# Reading an antibody interface on Veg protein

An arginine on a helix of the target, Veg protein, lies against an antibody tryptophan and hydrogen-bonds to the backbone of a neighboring loop. The structures and outcomes described here come from computation and remain unverified predictions.

Target sequence: MARNALLDIKRSLDGHIGERILLKANGGRRKTVERSGILEETYPSVFVVKLDDDQLFERVSYSYADILTETVELTVCRENEHIRITFVQQ

Starting antibody Fv: VH: QVQLVESGGGVVQPGRSLRLSCASSGFTVSDYGMHWVRQPPGKGLEWVAFIQAKTGRQYYSDSVKGRFTISRDNSKNTVYLQMNSLRAEDTALYYCARESWSGGKLVGFAYWGQGTLVTVSS VL: EIVLTQSPSSLSASVQDRVTITCRASQVVSIWLAWFQQKPGKAPKLLIYAINNLQSGVPSRFRGSGSGTDFTLTISSLQPEDFATYYCQQLYSLRPTFGGGTKVDIK

Here is the predicted structure of the unmutated complex.
């Protein structure tokens, strides 16, 4: 059950490799850290984002569990729409 | 309005080559995954090849790997299937199909062309 | 390669019959299963995606169900326009595959 959910999240992200994304990560005490960049790759356990900002870090990775638990919210950004990737249990 | 038009089919001898085209309109071809699916006369659907949206990564069925090449030309908004070393079992109607996504979920092959017939016989 | 086995391969039914078609995957495909309808001389038409979501314009008499490896397409009251061949497709792999098809004929 939980394993299938993680694989489903990876499969959904596979279709968006190379697309521009917005990440909102929970920073504790209601603090949200926003990052934007390109979904660069989806590995078996983690996905990698190449960041836009001029910070020292070029890349960040997150687990698919971070999406499942909504610790990280991922939105695919296209010209006319933003598509939030969520996988809340059914 | 999304439209896919296949062309390039014909009758060829075994061992020869043929290139199919899928002329696309109503969308930017590099924004969506594009697939080739074939159907031998009187038989079922068989997936053939896939070119991934932005990245252009290519995937093939085992039956065509090493012989067929999917590609695209973004300036012509067209996807191609180069078919080399053709065999009698490659005889089929060849469709192109476009992926669709909704809310991060793959809807699947919502748009198809009319198909182009390839006949491989001596 | 993920093999999809449809059953039955063909069936005969009357208008207003309830029709059930099954699709079994050789391995788990989770929610990534679609159903298509194809009439002679026409391209396949997407009916259902992600197991149980109706594609736009598809009548509500079509219903998908199942989980994991075992999936079902149900037509609750068969209409004259529903005589066609039906295919399941898995999209779990980046190498999608189709079932062998189920032909639904008029009785």
């Amino acid at each position: 059950m939980a394993r299938n959910a993680l694989l489903d999240i990876k499969r959904s992200l596979d279709g968006h490799i190379g697309e521009r994304i917005l990440l909102k990560a929970n920073g504790g005490r209601r603090k949200t850290v926003e990052r934007s960049g390109i979904l660069e790759e989806t590995y078996p356990s983690v996905f990698v984002v190449k960041l836009d900002d001029d910070q020292l870090f070029e890349r960040v990775s997150y687990s698919y569990a971070d999406i499942l638990t909504e610790t990280v919210e991922l939105t695919v950004c296209r010209e006319n729409e933003h598509i939030r990737i969520t996988f809340v249990q059914q | 309005q999304v439209q896919l038009v296949e062309s390039g089919g014909g009758v060829v001898q075994p061992g020869r080559s043929l290139r199919l085209s899928c002329a696309s309109s109503g969308f930017t071809v590099s924004d969506y995954g594009m697939h080739w699916v074939r159907q031998p006369p009187g038989k079922g659907l068989e997936w053939v090849a896939f070119i991934q949206a932005k990245t252009g990564r290519q995937y093939y069925s085992d039956s065509v790997k090493g012989r067929f090449t999917i590609s695209r030309d973004n300036s012509k908004n067209t996807v191609y299937l180069q078919m080399n070393s053709l065999r009698a079992e490659d005889t089929a109607l060849y469709y192109c199909a476009r992926e669709s996504w909704s809310g991060g979920k793959l809807v699947g092959f919502a748009y198809w062309g009319q198909g182009t017939l390839v006949t491989v016989s001596s | 390669e993920i093999v999809l086995t449809q059953s039955p391969s063909s069936l005969s039914a009357s208008v207003q019959d309830r029709v059930t078609i099954t699709c079994r995957a050789s391995q788990v495909v989770s929610i990534w299963l679609a159903w298509f309808q194809q009439k002679p001389g026409k391209a396949p038409k997407l009916l259902i995606y992600a197991i149980n979501n109706l594609q736009s314009g598809v009548p509500s008499r079509f219903r998908g169900s199942g989980s994991g490896t075992d999936f079902t397409l149900t037509i609750s009251s068969l209409q004259p326009e529903d005589f066609a061949t039906y295919y399941c497709q898995q999209l779990y792999s980046l190498r999608p595959t189709f079932g062998g098809g189920t032909k639904v004929d008029i009785k």

Antibody residues are marked HC (heavy chain) or LC (light chain) and numbered sequentially along each chain. Unmarked residues, such as that arginine, Arg11, belong to Veg. Each design is built from and compared with the best so far, called the reference.

## The light chain and the Arg11 helix

Problem. LC Ser93 only grazes Arg11. Does threonine in its place strengthen the hold on Veg?

Solution. No, predicted binding stays roughly where it was, and the reference stands. Threonine also just grazes Arg11, so its extra methyl probably has little to do.

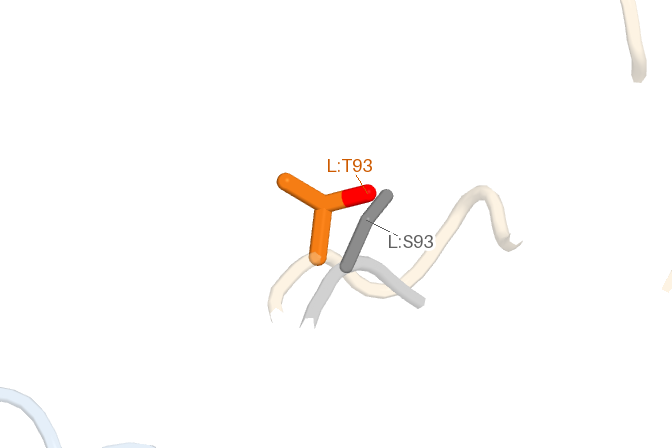
Threonine (orange) in place of LC Ser93 (gray), with Veg residues, blue in other close-ups, too distant to draw. Only one of the repeated predictions is pictured each time, with dashes for its possible hydrogen bonds; some don't hold up in repeat predictions, and the text doesn't count them.

Problem. A design puts glycine in place of LC Ser30, which hydrogen-bonds to Asp8; histidine in place of LC Leu94, which brushes Arg11 and Asp14; and proline in place of LC Arg95, which has no steady contact. Is this a gain, a loss or neutral?

Solution. A predicted loss. The antibody can no longer be placed reliably. Removing the serine hydroxyl may contribute, but the mutations cannot be separated.

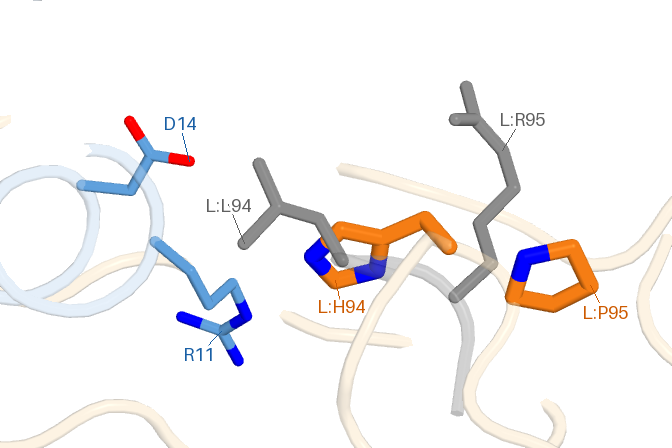
Histidine and proline in place of LC Leu94 and LC Arg95, overlaid on the reference pose beside Arg11 and Asp14.

Problem. LC Tyr92 rests against Leu7, and its backbone hydrogen-bonds to Arg11. Is binding worse with phenylalanine in its place?

Solution. No, it is predicted to be better, and this design becomes the reference. Both contacts persist, so they do not explain the gain. Perhaps a ring without a hydroxyl better suits nonpolar Leu7.

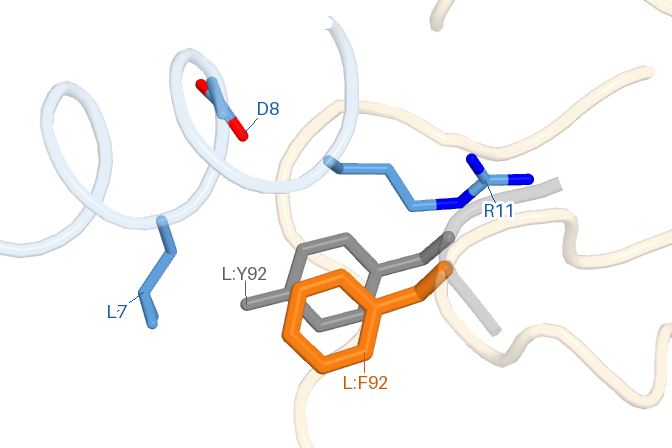
Phenylalanine in place of LC Tyr92, with Leu7, Asp8 and Arg11.

## The heavy chain from Gly15 to Glu19

Problem. HC Trp101 lies against Gly15 and His16. Is binding better with tyrosine in its place, or not?

Solution. Not better; the prediction is about unchanged, and tryptophan stays. Tyrosine keeps only the His16 packing, while the backbone hydrogen bond of HC Gly104 moves from Ser12 to His16. Either ring seems adequate in this pose.

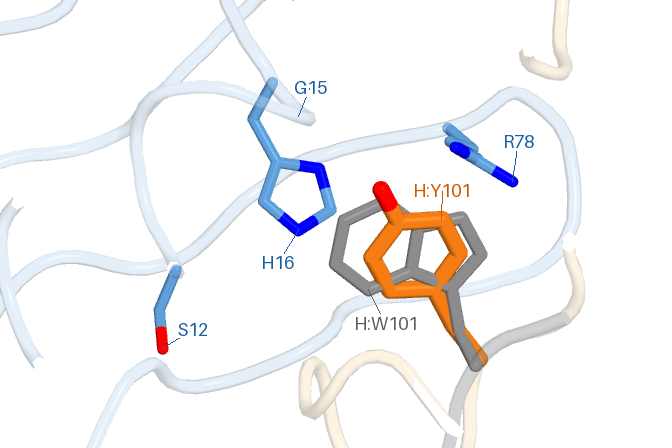
Tyrosine in place of HC Trp101, with Ser12, Gly15 and His16.

Problem. HC Lys54 lies along Gly18 and Glu19, while HC Leu106 and LC Ser93 skim Arg11. What is the verdict on arginine, phenylalanine and proline in their respective places?

Solution. Unfavorable: much weaker predicted binding, with no dependable pose. Added bulk or a loop distorted by proline could be responsible.

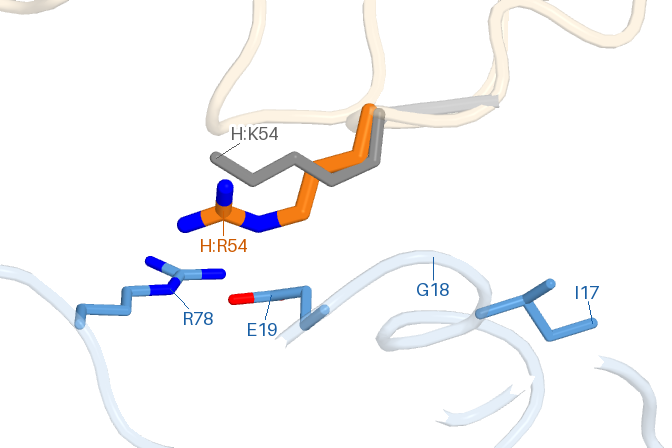
Arginine in place of HC Lys54, overlaid on the reference pose near Ile17, Gly18 and Glu19.

## Around Asp8 and Arg11

Problem. LC Ser30 hydrogen-bonds to Asp8. Does glutamine in its place strengthen the hold?

Solution. No, modelled binding gets far weaker, and no clear pose emerges. Glutamine can donate a hydrogen bond too, but may be too long to reproduce serine's.

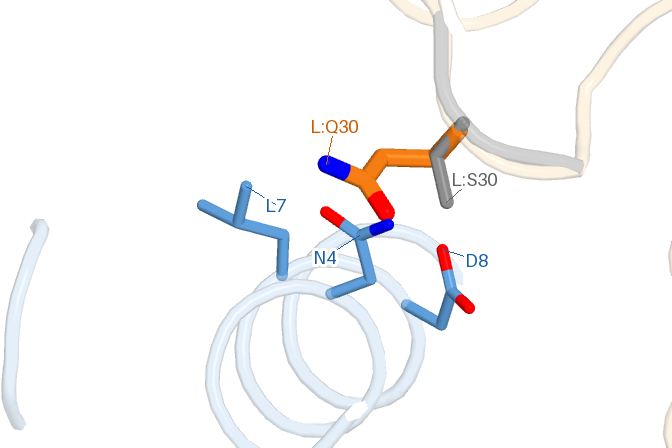
Glutamine in place of LC Ser30, overlaid on the reference pose near Asn4, Leu7 and Asp8.

Problem. LC Leu91 hydrogen-bonds to Arg11 through its backbone. Label phenylalanine in its place as gain, loss or neutral.

Solution. Neutral in the prediction, so leucine stays. The bond survives, plausibly because it does not involve the side chain.

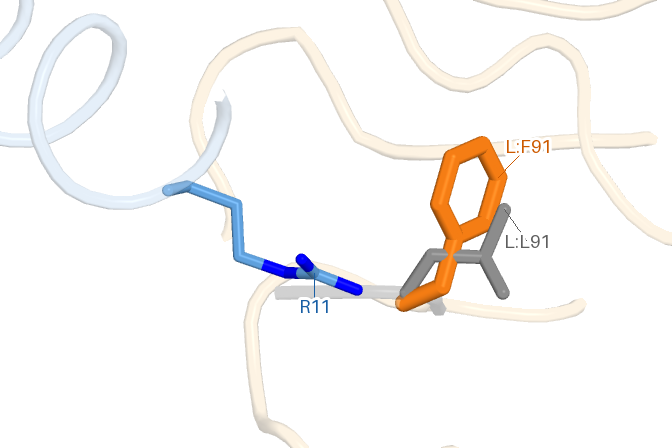
Phenylalanine in place of LC Leu91, with Arg11.

Problem. Is binding worse with glutamate in place of LC Ser30, a hydrogen-bond partner of Asp8?

Solution. Yes, it is predicted to be far worse, and the pose is uncertain. Glutamate may repel Asp8, but uncharged glutamine also fares badly, so length probably matters too.

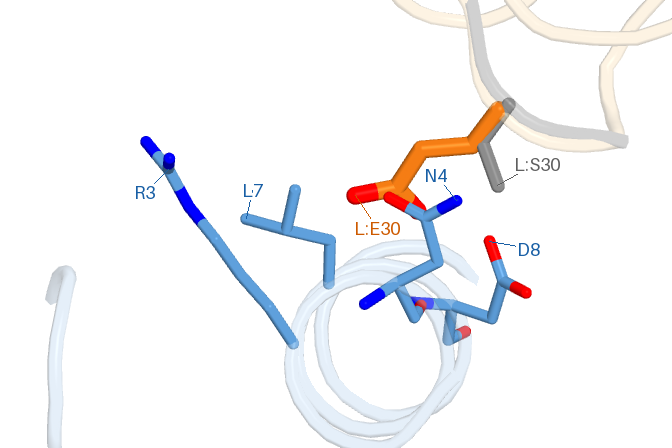
Glutamate in place of LC Ser30, overlaid on the reference pose near Arg3, Asn4, Leu7 and Asp8.

## The loops around His16 and Arg11

Problem. A design has glycine in place of HC Thr55, which touches Ile17; tyrosine in place of HC Trp101, which touches Gly15 and His16; and leucine in place of LC Phe92, which touches Leu7 and bonds to Arg11. Is binding better, or not?

Solution. Better, yes, as computed, and all three mutations enter the reference. The pose shifts. HC Tyr101 hydrogen-bonds to His16 and packs against it and Ile83, LC Leu92 adds packing against Arg11, and HC Gly55 merely brushes Gly18.

Elsewhere, HC Thr28 bonds to Glu79 and HC Ala53 meets Glu19, although HC Asp31 nears the like-charged Glu79. HC Lys54 leaves Gly18, and HC Gly104 loses its bond to Ser12. The gain may come from the rearrangement as a whole.

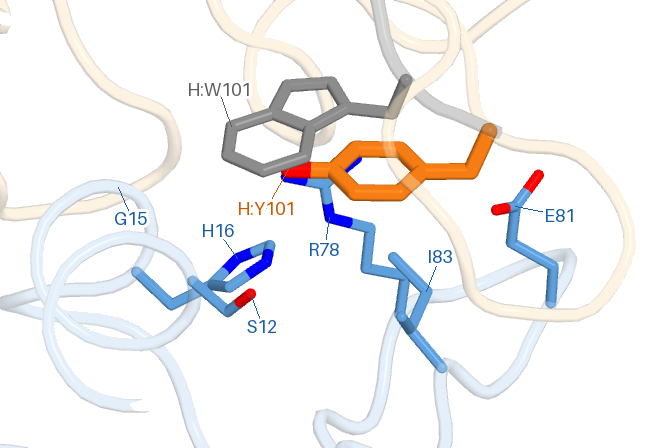
Tyrosine in place of HC Trp101, with His16, Arg78, Glu81 and Ile83.

Problem. LC Trp32 bonds to Asp8 and packs against it and Arg11. The LC Leu91 backbone bonds to Arg11, and LC Leu94 rests on Arg11 and Asp14. What is the verdict on lysine, aspartate and tryptophan in their respective places?

Solution. Unfavorable: far weaker expected binding, without a reliable pose. Adding charges and moving a large ring probably disrupts the fit around Arg11.

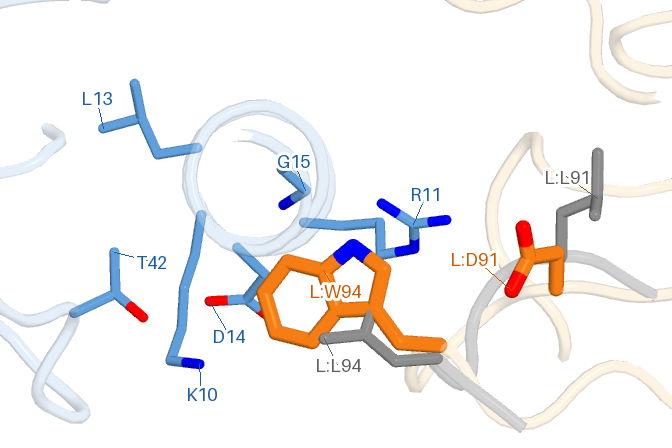
Tryptophan and aspartate in place of LC Leu94 and LC Leu91, overlaid on the reference pose near Lys10, Arg11 and Asp14.

Problem. HC Ala110 makes no lasting contact with Veg. Does aspartate in its place strengthen the hold?

Solution. No, predicted binding gets weaker. Aspartate makes no steady contact either. LC Ser30 gains Asn4, but HC Tyr101 loses its His16 bond and LC Leu94 its Arg11 packing, suggesting an indirect effect on loop shape.

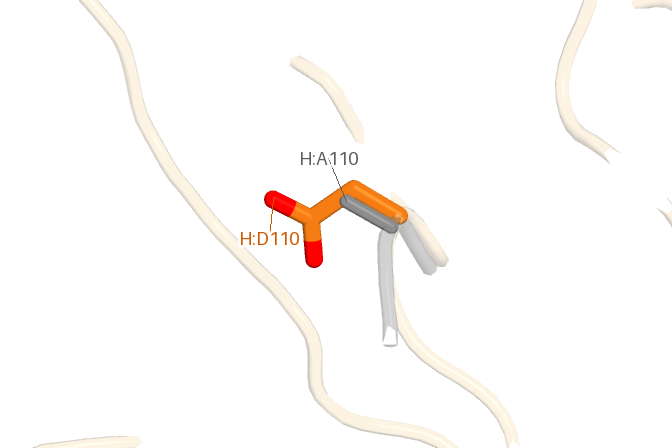
Aspartate in place of HC Ala110, with no Veg residue near enough to draw.

Problem. HC Tyr101 engages His16 and Ile83, LC Ile31 touches Asp8, and LC Leu92 engages Leu7 and Arg11. Label arginine, valine and tyrosine in their respective places as gain, loss or neutral.

Solution. A large predicted loss, with no trustworthy pose. Losing the ring beside His16 is one possible cause, though this design does not isolate it.

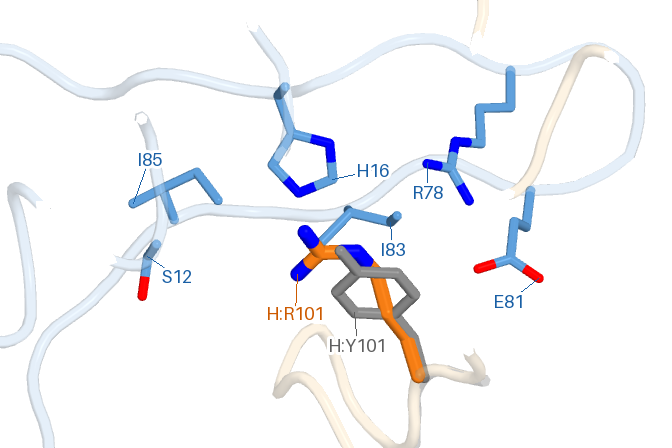
Arginine in place of HC Tyr101, overlaid on the reference pose near His16, Arg78 and Ile83.

Problem. HC Tyr101 bonds to His16 and packs against it and Ile83. Is binding worse with tryptophan back in its place?

Solution. Yes, worse in the model. Tryptophan touches Ser12 and His16 but lacks the hydrogen bond. HC Gly104 regains its Ser12 bond, while HC Thr28 loses its Glu79 bond and LC Leu94 its Arg11 packing. The rings tied earlier, so tyrosine's advantage seems to depend on the shifted pose.

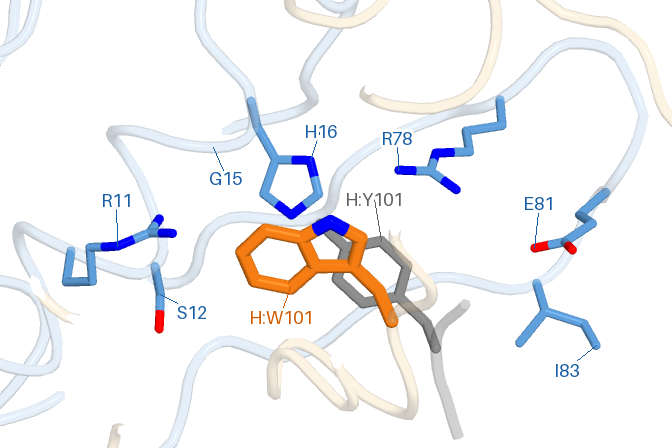
Tryptophan in place of HC Tyr101, with Ser12, His16 and Ile83.

Problem. A design has serine in place of HC Thr28, which bonds to Glu79; glutamine in place of HC Gly56, which skims Ile17 and Gly18; and valine in place of HC Tyr101, the partner of His16 and Ile83. Is binding better, or not?

Solution. Not better; it is predicted to be far worse. Neither serine nor glutamine holds a contact, and valine keeps only Ile83. Both lost hydrogen bonds may contribute.

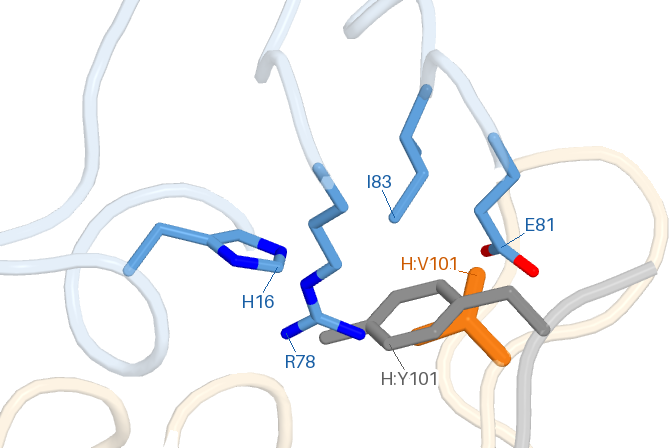
Valine in place of HC Tyr101, with His16, Arg78, Glu81 and Ile83.

## The surface from His16 to Ile83 and Val88

Problem. LC Ile31 touches Asp8, LC Asn52 has no steady partner, and LC Leu92 engages Leu7 and Arg11. What is the verdict on tyrosine, serine and phenylalanine in their respective places?

Solution. Favorable: stronger predicted binding, making this the reference. LC Tyr31 spans Asp8 and Val88, LC Ser52 stays unengaged, and LC Phe92 keeps the Arg11 contacts but not Leu7. Reaching Val88 may help, though no mutation earns sole credit.

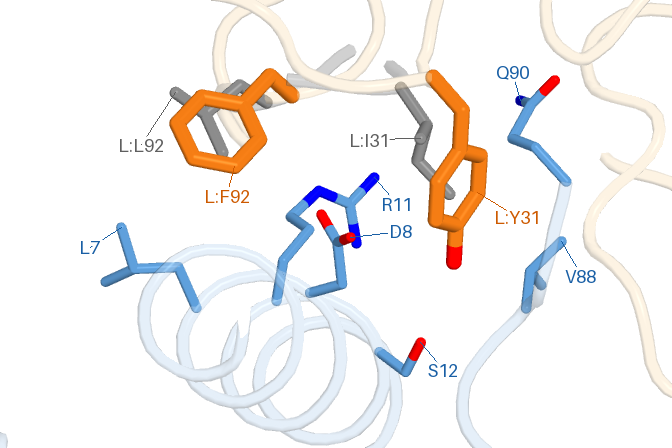
Phenylalanine and tyrosine in place of LC Leu92 and LC Ile31, with Leu7, Asp8, Arg11 and Val88.

Problem. HC Tyr101 still bonds to His16 and touches Ile83. Does tryptophan in its place strengthen this reference's hold?

Solution. No, computed binding gets weaker. Tryptophan packs against Ser12, His16 and Ile83, which apparently cannot make up for the missing hydrogen bond.

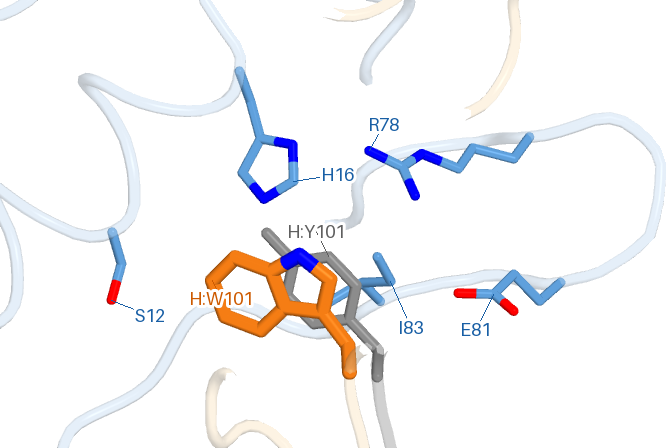
Tryptophan in place of HC Tyr101, with Ser12, His16, Arg78 and Ile83.

Problem. HC Gly104 now only brushes Ile83 and Arg84. Label proline in its place as gain, loss or neutral.

Solution. A predicted gain, carried into the reference. Proline settles against Thr86 and Val88. Its ring supplies nonpolar surface that glycine lacks and may also stiffen the loop.

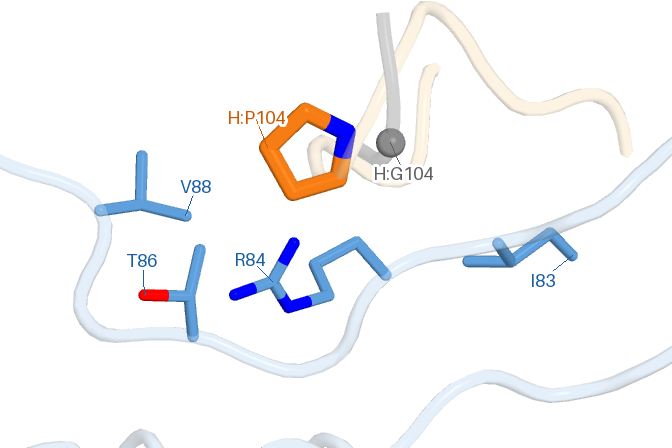
Proline in place of HC Gly104, with Ile83, Arg84, Thr86 and Val88.

Problem. Is binding worse with leucine in place of HC Tyr101, which bonds to His16 and packs against it and Ile83?

Solution. Yes, far worse by prediction. The pose shifts, leaving leucine faintly touching Tyr43. HC Gln52 loses its bond to the Gly15 backbone, and HC Pro104 leaves Thr86. Nonpolar bulk alone seems insufficient here.

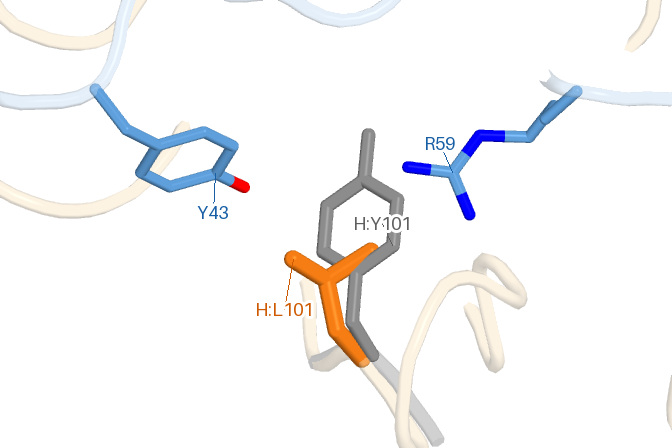
Leucine in place of HC Tyr101, with the reference overlaid on the new pose near Tyr43 and Arg59.

## The whole interface

The best design is the one that adds HC Pro104. It also carries HC Gly55, HC Tyr101, LC Tyr31, LC Ser52 and LC Phe92. Its interface is modelled with confidence, and it is predicted to bind far better than the start.

Its sequence: VH: QVQLVESGGGVVQPGRSLRLSCASSGFTVSDYGMHWVRQPPGKGLEWVAFIQAKGGRQYYSDSVKGRFTISRDNSKNTVYLQMNSLRAEDTALYYCARESYSGPKLVGFAYWGQGTLVTVSS VL: EIVLTQSPSSLSASVQDRVTITCRASQVVSYWLAWFQQKPGKAPKLLIYAISNLQSGVPSRFRGSGSGTDFTLTISSLQPEDFATYYCQQLFSLRPTFGGGTKVDIK

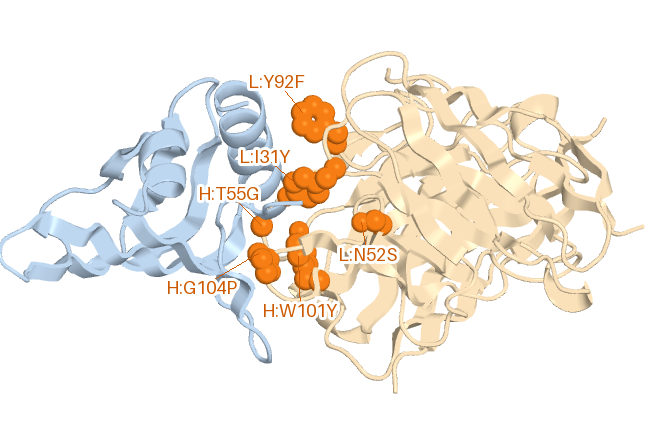
The final complex, with Veg pale blue, the antibody pale orange and side chains that differ from the start as orange spheres.

Along the Veg helix, the predictions favor a short hydrogen-bond donor facing Asp8, as LC Ser30 provides. The best design also keeps LC Trp32 bonded to Asp8 and lying across Arg11 and Ser12. The backbones of LC Leu91 and LC Phe92 hold Arg11, with nonpolar packing from LC Phe92 and LC Leu94.

Beside His16 and Ile83, they favor a ring that also hydrogen-bonds, HC Tyr101. Toward Val88, they favor the nonpolar ring of HC Pro104, possibly helped by LC Tyr31. HC Gln52 bonds to the Veg backbone and HC Arg57 forms a salt bridge with Glu41, though neither is tested by mutation.

The predictions argue against long or acidic replacements for LC Ser30, aliphatic residues or tryptophan in place of HC Tyr101 in this pose, wholesale changes around Arg11, and aspartate in place of HC Ala110, even though that position makes no steady contact with Veg.